# Fitting a nanobody to the sheet of an HPr domain

A row of beta strands, with hydrophobic side chains in the middle and polar ones around the rim, forms the surface this nanobody covers, along with a stretch of the nearby C-terminal tail. The target is an HPr domain-containing protein from Bacillaceae.

Target sequence: MKEIMSANVIILNKFNMKKMLEIYQTAKQFKGSTYLYCRHRAVDAENLPKLVSFLLTLESGSMVKIIAEGEDVSKHLDGIQSICTSDISLMQKSKKHFLNTSETFQI

Starting nanobody: QVQLVESGGGLVQAGGSLRLSCAASGIDNLPVAYAWYRQDPGKQRALVARISSKGSTDYDDSVKGRFTISRDNAKNTVHLQMNSLKPEDTAVYYCNAYVLVYDRNYWGQGTQVTVSS

A model of the two together, with the target as the first chain:
């Protein structure tokens, strides 16, 4: 079953390269897709050069949306939070969505 | 502003094929998941096929093996190749785009598919 969940976080501290690589590795191992979004820019966390460039340009106080599409999205977002615990605010997760129901349309 | 335009519907004899197309605008460089839904008179829209932002596909059991969803990210289009069509495939087909970063669904106007026996 394909799930979608997003989370908003506020950047408190700059990420070091080790944490950026851990986010990348976590996204590579996830059965699905992971995107980061800030100020009209979206980056695929499985694209290491673009992920690093995206993260390096973040300033303290930036609001970033993390979006997961796949299986066990809530657990996946928890994994990302655990990598960045001291560098971000507590994640505010969205409700989980499923891409397969009449709930996506109302007449 | 996100807009979806379907094309490719029409009348076809049972056993025939149609290819539905959907052109999306206003989504450049954004992650999007697409789907095709069908609607019968007096019923809610039902999922036919979906394709994730990275191209993973899923199908309703009734169309599995006959229909194929595909996407072209350079052109922001999604297609539904409909083979071995049956009269029960007759419906209005809707293109759906879920724009992940907006957390919002967009819908086309629908295209009629009619399969005669």
């Amino acid at each position: 079953m394909k799930e979608i969940m997003s989370a908003n976080v506020i950047i408190l501290n700059k990420f070091n390269m080790k944490k950026m690589l851990e986010i990348y590795q976590t996204a590579k191992q996830f059965k699905g897709s992971t995107y980061l979004y800030c100020r009209h820019r979206a980056v695929d966390a499985e694209n290491l050069p673009k992920l690093v460039s995206f993260l390096l340009t973040l300033e303290s106080g930036s609001m970033v949306k993390i979006i997961a599409e796949g299986e066990d999205v809530s657990k996946h977002l928890d994994g990302i939070q655990s990598i960045c615990t001291s560098d971000i605010s507590l994640m505010q997760k969205s409700k989980k969505h499923f891409l397969n129901t009449s709930e996506t349309f109302q007449i | 502003q996100v807009q979806l335009v379907e094309s490719g519907g029409g009348l076809v004899q049972a056993g025939g094929s149609l290819r539905l197309s959907c052109a999306a605008s206003g989504i450049d460089n954004l992650p999007v998941a697409y789907a095709w839904y069908r609607q019968d008179p007096g019923k809610q829209r039902a999922l036919v096929a979906r394709i994730s932002s990275k191209g993973s596909t899923d199908y309703d059991d009734s169309v599995k093996g006959r229909f194929t969803i595909s996407r072209d990210n350079a052109k922001n289009t999604v297609h539904l190749q409909m083979n071995s069509l049956k009269p029960e495939d007759t419906a209005v087909y809707y293109c759906n785009a879920y724009v992940l970063v907006y957390d919002r669904n967009y819908w086309g106007q629908g295209t009629q598919v009619t399969v005669s026996s």

Nothing here is measured in a lab: the structures and the effect of each replacement are computer predictions. Each step modifies the parent sequence, meaning the best design so far, and is compared with it. Numbering runs sequentially along each chain and follows no antibody scheme. CDR1, CDR2 and CDR3 are the nanobody's binding loops.

## The face of the sheet and the tail

Step 1 changes proline 31 to asparagine in CDR1 and tyrosine 98 to tryptophan in CDR3. Bearing these replacements, the binder is predicted to bind less strongly. In the parent sequence, Pro31 rests against the target's Tyr35, and Tyr98 against its Ile4. The variant cannot be placed reliably, so a looser CDR1 and an oversized ring both remain possible causes.

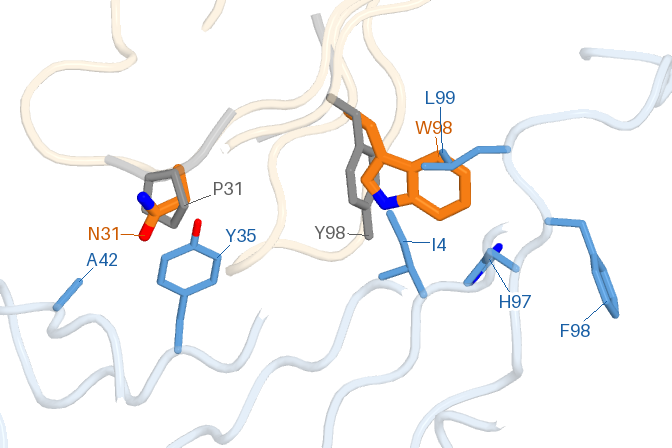
Proline 31 to asparagine and tyrosine 98 to tryptophan near target Tyr35 and Ile4, with old side chains gray, new ones orange and target residues blue. Dashes in these pictures mark polar contacts in a single prediction; the description keeps to bonds found in a majority of the models.

Step 2 changes tyrosine 98 to arginine and valine 101 to leucine, both in CDR3. With these in place, the modelled binder appears to underperform the parent sequence. Val101 ordinarily sits against the target's Tyr37 and Ile67, with its backbone hydrogen bonded to target Lys65. No dependable arrangement emerges for the variant. A charge beside target Ile4 or a longer side chain at 101 could each disturb the hydrophobic fit.

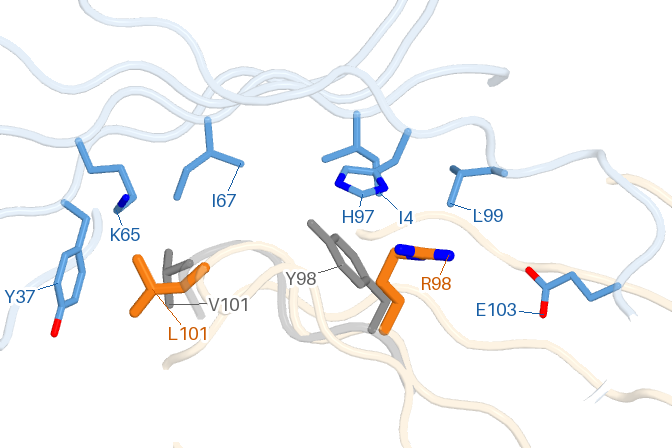
Tyrosine 98 to arginine and valine 101 to leucine, with target Ile4, Tyr37, Lys65 and Ile67.

Step 3 changes arginine 50 to lysine in CDR2. Once this replacement is made, the predicted interaction is undermined. Arg50 lies against the target's Leu99 and hydrogen bonds to its backbone. Lysine keeps the charge but lacks arginine's broad, flat head, which may matter here, although the variant's position is too uncertain to tell. The starting design remains the parent sequence.

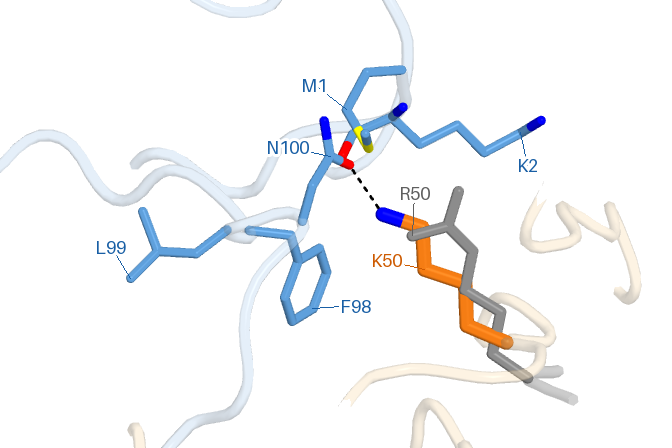
Arginine 50 to lysine, with target Lys2, Phe98 and Leu99.

## The rim of the sheet and its neighbors

Step 4 changes serine 56 to aspartate in CDR2 and aspartate 103 to glutamate in CDR3. Should the binder carry both, its affinity is expected to rise sharply. Position 56 has no stable partner before or after. Asp103 touches and hydrogen bonds to the target's His97, whereas Glu103 hydrogen bonds to its Ser6 and forms a salt bridge with its Lys65. The binder's Leu100 also gains contact with target Ile4.

Glutamate's extra carbon plausibly brings the charge within reach of the strands, though this step cannot separate the two replacements. Both are carried forward.

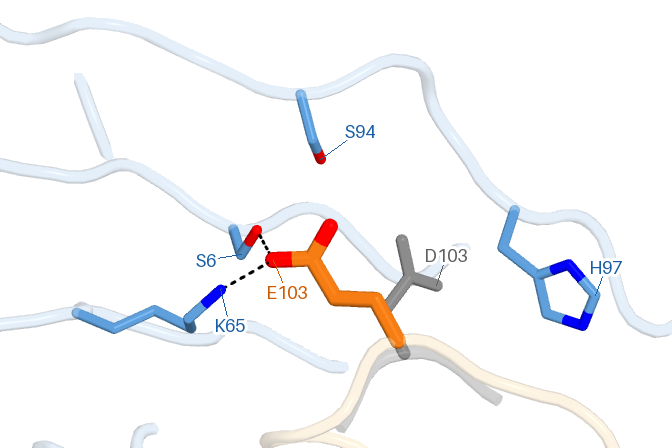
Aspartate 103 to glutamate, with target Ser6, Lys65, Ser94 and His97.

Step 5 changes tyrosine 98 to tryptophan, this time alone. The change hurts predicted binding. Either ring lies against the target's Ile4 and His97, so the contacts do not explain the loss.

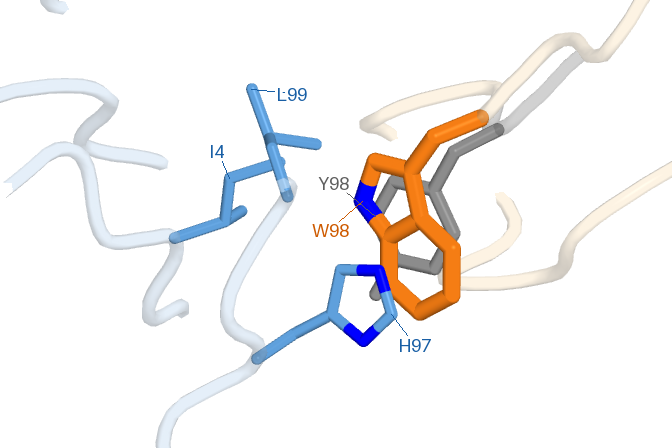
Tyrosine 98 to tryptophan, with target Ile4, His97 and Leu99.

Step 6 changes alanine 33 to proline in CDR1. Bearing the proline, the binder is computed to hold the target less strongly. Alanine only grazes the target's Glu69, while proline presses against both Glu69 and Leu99. The binder's Ser53 gains a hydrogen bond to target Ser33, but its Leu100 loses contact with Glu69. The rigid ring may crowd its neighbors or strain the backbone enough to outweigh the added contacts.

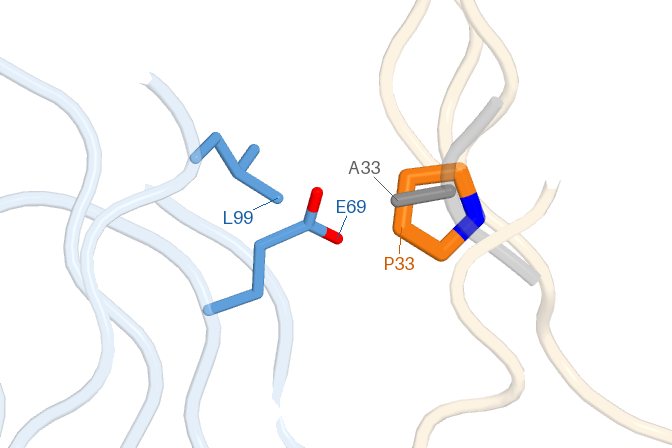
Alanine 33 to proline, with target Glu69 and Leu99.

Step 7 changes glutamate 103 to isoleucine. With isoleucine in place, the binder is predicted to fall far short of the parent sequence. The new side chain touches the target's Ser6 and His97, but it cannot keep the hydrogen bond to Ser6 or the salt bridge with Lys65. Elsewhere, binder Leu100 leaves target Ile4, and the backbone of binder Ser53 loses its bond to target Glu69. This suggests that the acidic group helps seat the wider interface.

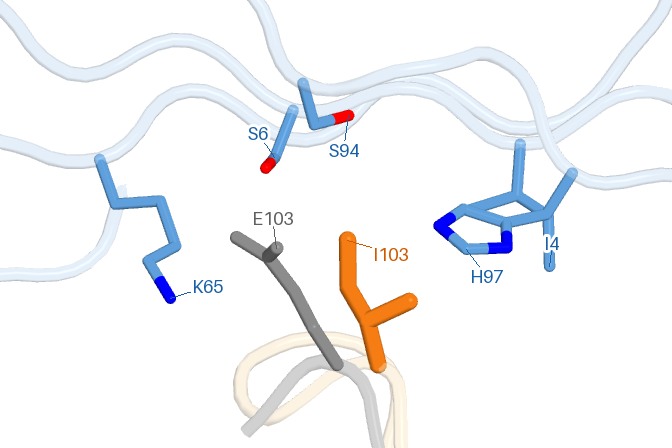
Glutamate 103 to isoleucine, with target Ser6, Lys65 and His97.

Step 8 changes asparagine 105 to aspartate in CDR3. Once it is made, the modelled interaction is strengthened. Asparagine merely brushes the target's His97, while the similarly sized aspartate forms a salt bridge with its Lys96.

The nanobody also shifts. Its framework Tyr37 meets target Leu99, its Ser52 meets target Glu69, and its Arg50 stops leaning on Leu99 and hydrogen bonds to the backbone of target Lys2. Its Tyr98 parts from target His97. The new charge pair probably favors this arrangement, and Asp105 joins the parent sequence.

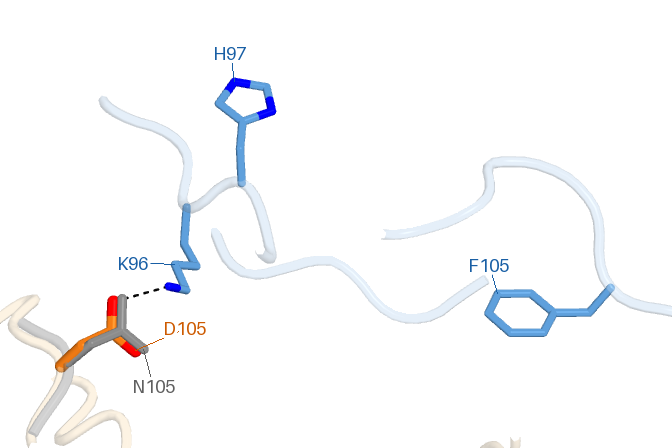
Asparagine 105 to aspartate, with target Lys96, His97 and Phe105.

## Around CDR2 and across the strands

Step 9 changes tyrosine 59 to phenylalanine in CDR2. Should the binder carry it, its predicted affinity will hold about steady. Neither ring makes lasting contact with the target, which likely explains why the hydroxyl is dispensable. The parent sequence keeps tyrosine.

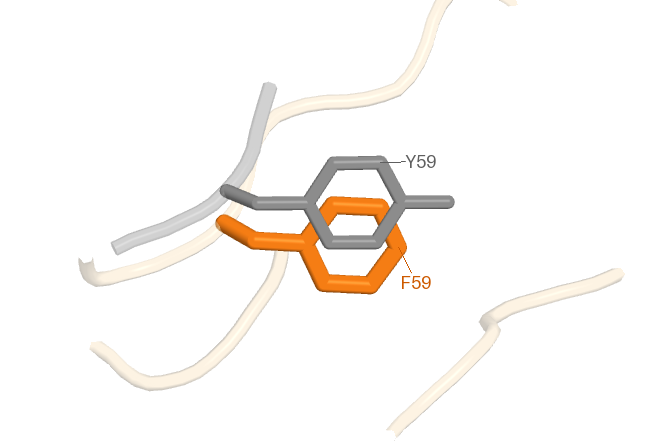
Tyrosine 59 to phenylalanine, with no target residue near enough to be drawn.

Step 10 changes alanine 33 to valine and valine 101 to leucine. The pair badly hurts computed binding. Val33 only skims the target's Glu69 and Leu99. Leu101 still meets the target's Tyr37 and Ile67, but its backbone hydrogen bond to Lys65 is gone. The nanobody moves, giving up the contacts that its Tyr37, Arg50 and Ser52 gain in step 8. Extra bulk at either position could be responsible.

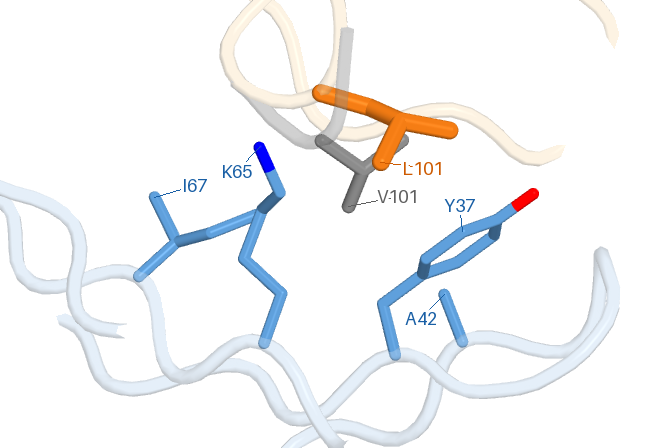
Valine 101 to leucine, with target Tyr37, Ala42, Lys65 and Ile67.

Step 11 changes serine 53 to tyrosine and lysine 54 to glutamine in CDR2. Bearing both, the binder is expected to bind far less strongly. Ser53 hydrogen bonds to the target's Ser33, Tyr35 and Glu69, while Lys54 forms salt bridges with its Asp44 and Glu46. The variant finds no convincing placement, perhaps because it both crowds a polar site and removes a matching charge.

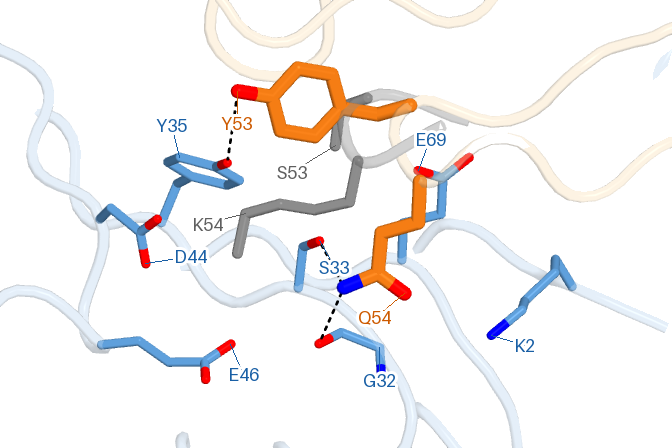
Serine 53 to tyrosine and lysine 54 to glutamine, with target Ser33, Tyr35, Asp44, Glu46 and Glu69.

Step 12 changes serine 53 to tyrosine on its own. With just this in place, the modelled binder again appears to trail the parent sequence by a wide margin. Its placement is still unresolved, so the tyrosine is enough to do the damage even with Lys54 present. Both side chains carry a hydroxyl, but tyrosine's sits beyond a large ring that probably cannot fit where serine nestles against target Tyr35.

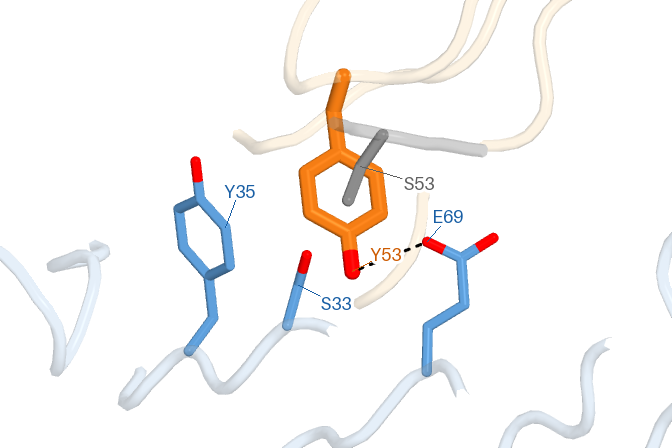
Serine 53 to tyrosine, with target Ser33, Tyr35 and Glu69.

Step 13 changes aspartate 56 to tyrosine. Once this is made, the predicted interaction is essentially preserved. Asp56 by now lies against the target's Lys2, and tyrosine does the same. The charge here seems unimportant, which fits the idea that Glu103 matters more in step 4. Aspartate stays in the parent sequence.

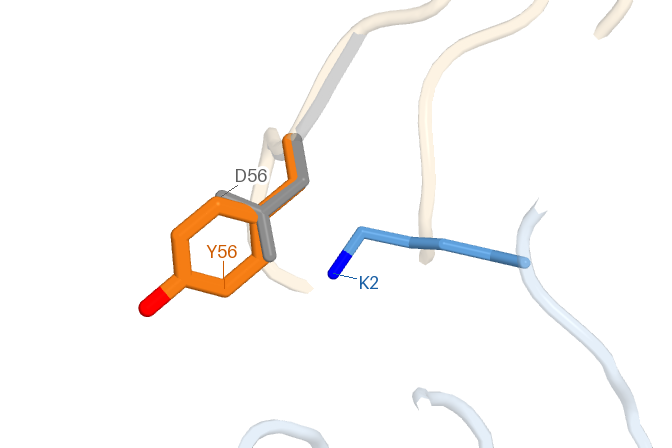
Aspartate 56 to tyrosine, beside target Lys2.

Step 14 changes lysine 54 to tryptophan. Should the binder carry it, its affinity is predicted to fall steeply. Tryptophan keeps contact with the target's Ser33 and spreads over its Lys2, Gly32, Glu69 and Gly70, but the salt bridges with Asp44 and Glu46 vanish. The nanobody shifts, and its Tyr37, Arg50 and Ser52 lose their step 8 contacts. Touching more residues apparently cannot make up for losing the positive charge.

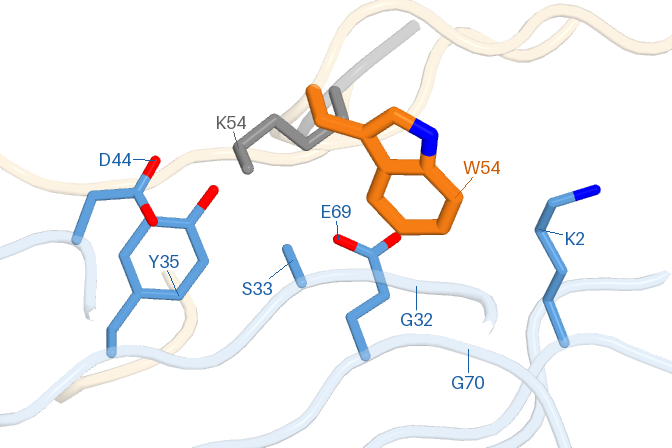
Lysine 54 to tryptophan, with target Lys2, Ser33, Asp44 and Glu69.

## The surface under CDR3

Step 15 changes tyrosine 98 to serine and aspartate 105 to tyrosine. The combination severely hurts predicted binding. Tyr98 lies against the target's Ile4 and Lys96, whereas serine hardly reaches Ile4. Tyr105 trades the Lys96 salt bridge for contact with the target's Leu99 and Phe105. The nanobody moves, picking up framework contacts along the tail while again losing those from step 8. The missing ring and the missing charge may both contribute.

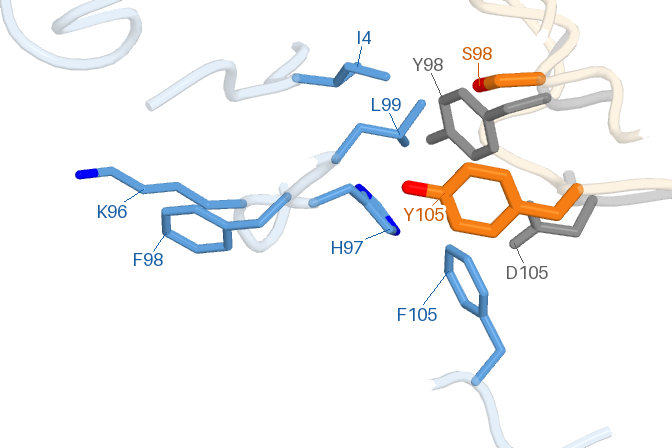
Tyrosine 98 to serine and aspartate 105 to tyrosine, with target Ile4, Lys96, Leu99 and Phe105.

Step 16 changes valine 101 to tryptophan. Bearing this replacement, the binder is computed to bind much less strongly. Tryptophan keeps contact with the target's Tyr37 and Ile67 and reaches its Ala42, but the backbone hydrogen bond to Lys65 disappears, as it does in step 10. Binder Leu100 also leaves target Ile4, and binder Glu103 loses a hydrogen bond to target Ser94. The large ring probably props CDR3 away from the sheet.

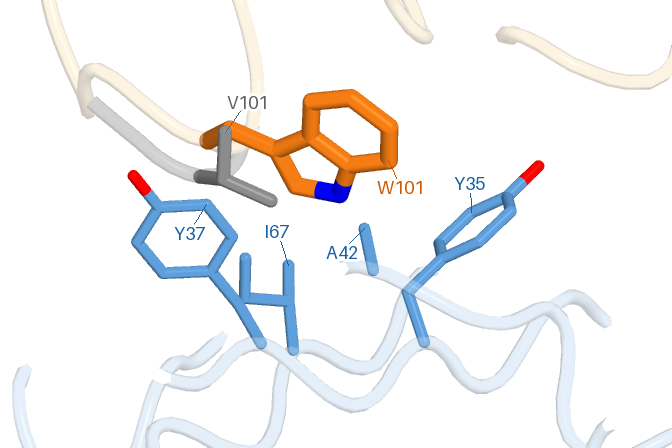
Valine 101 to tryptophan, with target Tyr35, Tyr37, Ala42 and Ile67.

## The interface as a whole

The best design is the one from step 8, carrying serine 56 to aspartate, aspartate 103 to glutamate and asparagine 105 to aspartate. It is predicted to bind far better than the starting nanobody, with moderate confidence in the modelled interface.

Final nanobody: QVQLVESGGGLVQAGGSLRLSCAASGIDNLPVAYAWYRQDPGKQRALVARISSKGDTDYDDSVKGRFTISRDNAKNTVHLQMNSLKPEDTAVYYCNAYVLVYERDYWGQGTQVTVSS

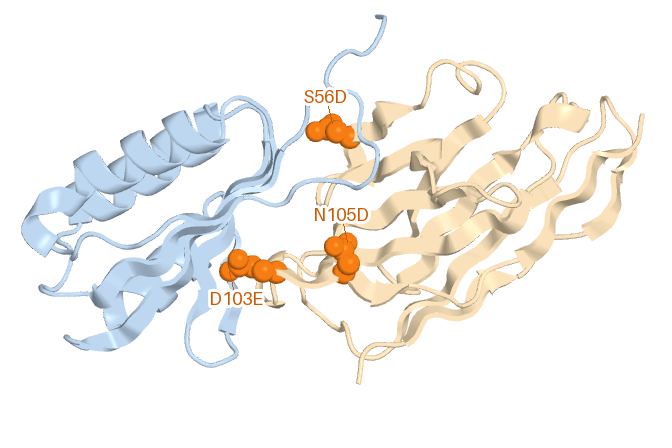
The whole final complex, with the target pale blue, the binder pale orange and the side chains that differ from the start as orange spheres.

The predictions favor a binder that matches the charges around this target's sheet. That means lysine at 54 for the target's Asp44 and Glu46, glutamate at 103 for its Lys65 and nearby serines, and aspartate at 105 for its Lys96.

Between these charges, they favor a close fit. The binder's small Ser53 bonds to the target's Ser33, Tyr35 and Glu69, and its compact Val101 covers target Tyr37 and Ile67 while keeping a backbone bond to Lys65. Binder Leu100 spans the hydrophobic center, though no step tests it. Tyrosine is preferred to tryptophan at 98, arginine to lysine at 50, and alanine to proline at 33. Binder positions 56 and 59 tolerate the replacements tried.

The predictions argue against removing the matched charges and against adding bulk at binder positions 33, 53, 98 and 101. On this surface, a larger side chain can touch more of the target and still lower the expected affinity, especially when it costs a salt bridge or a backbone hydrogen bond.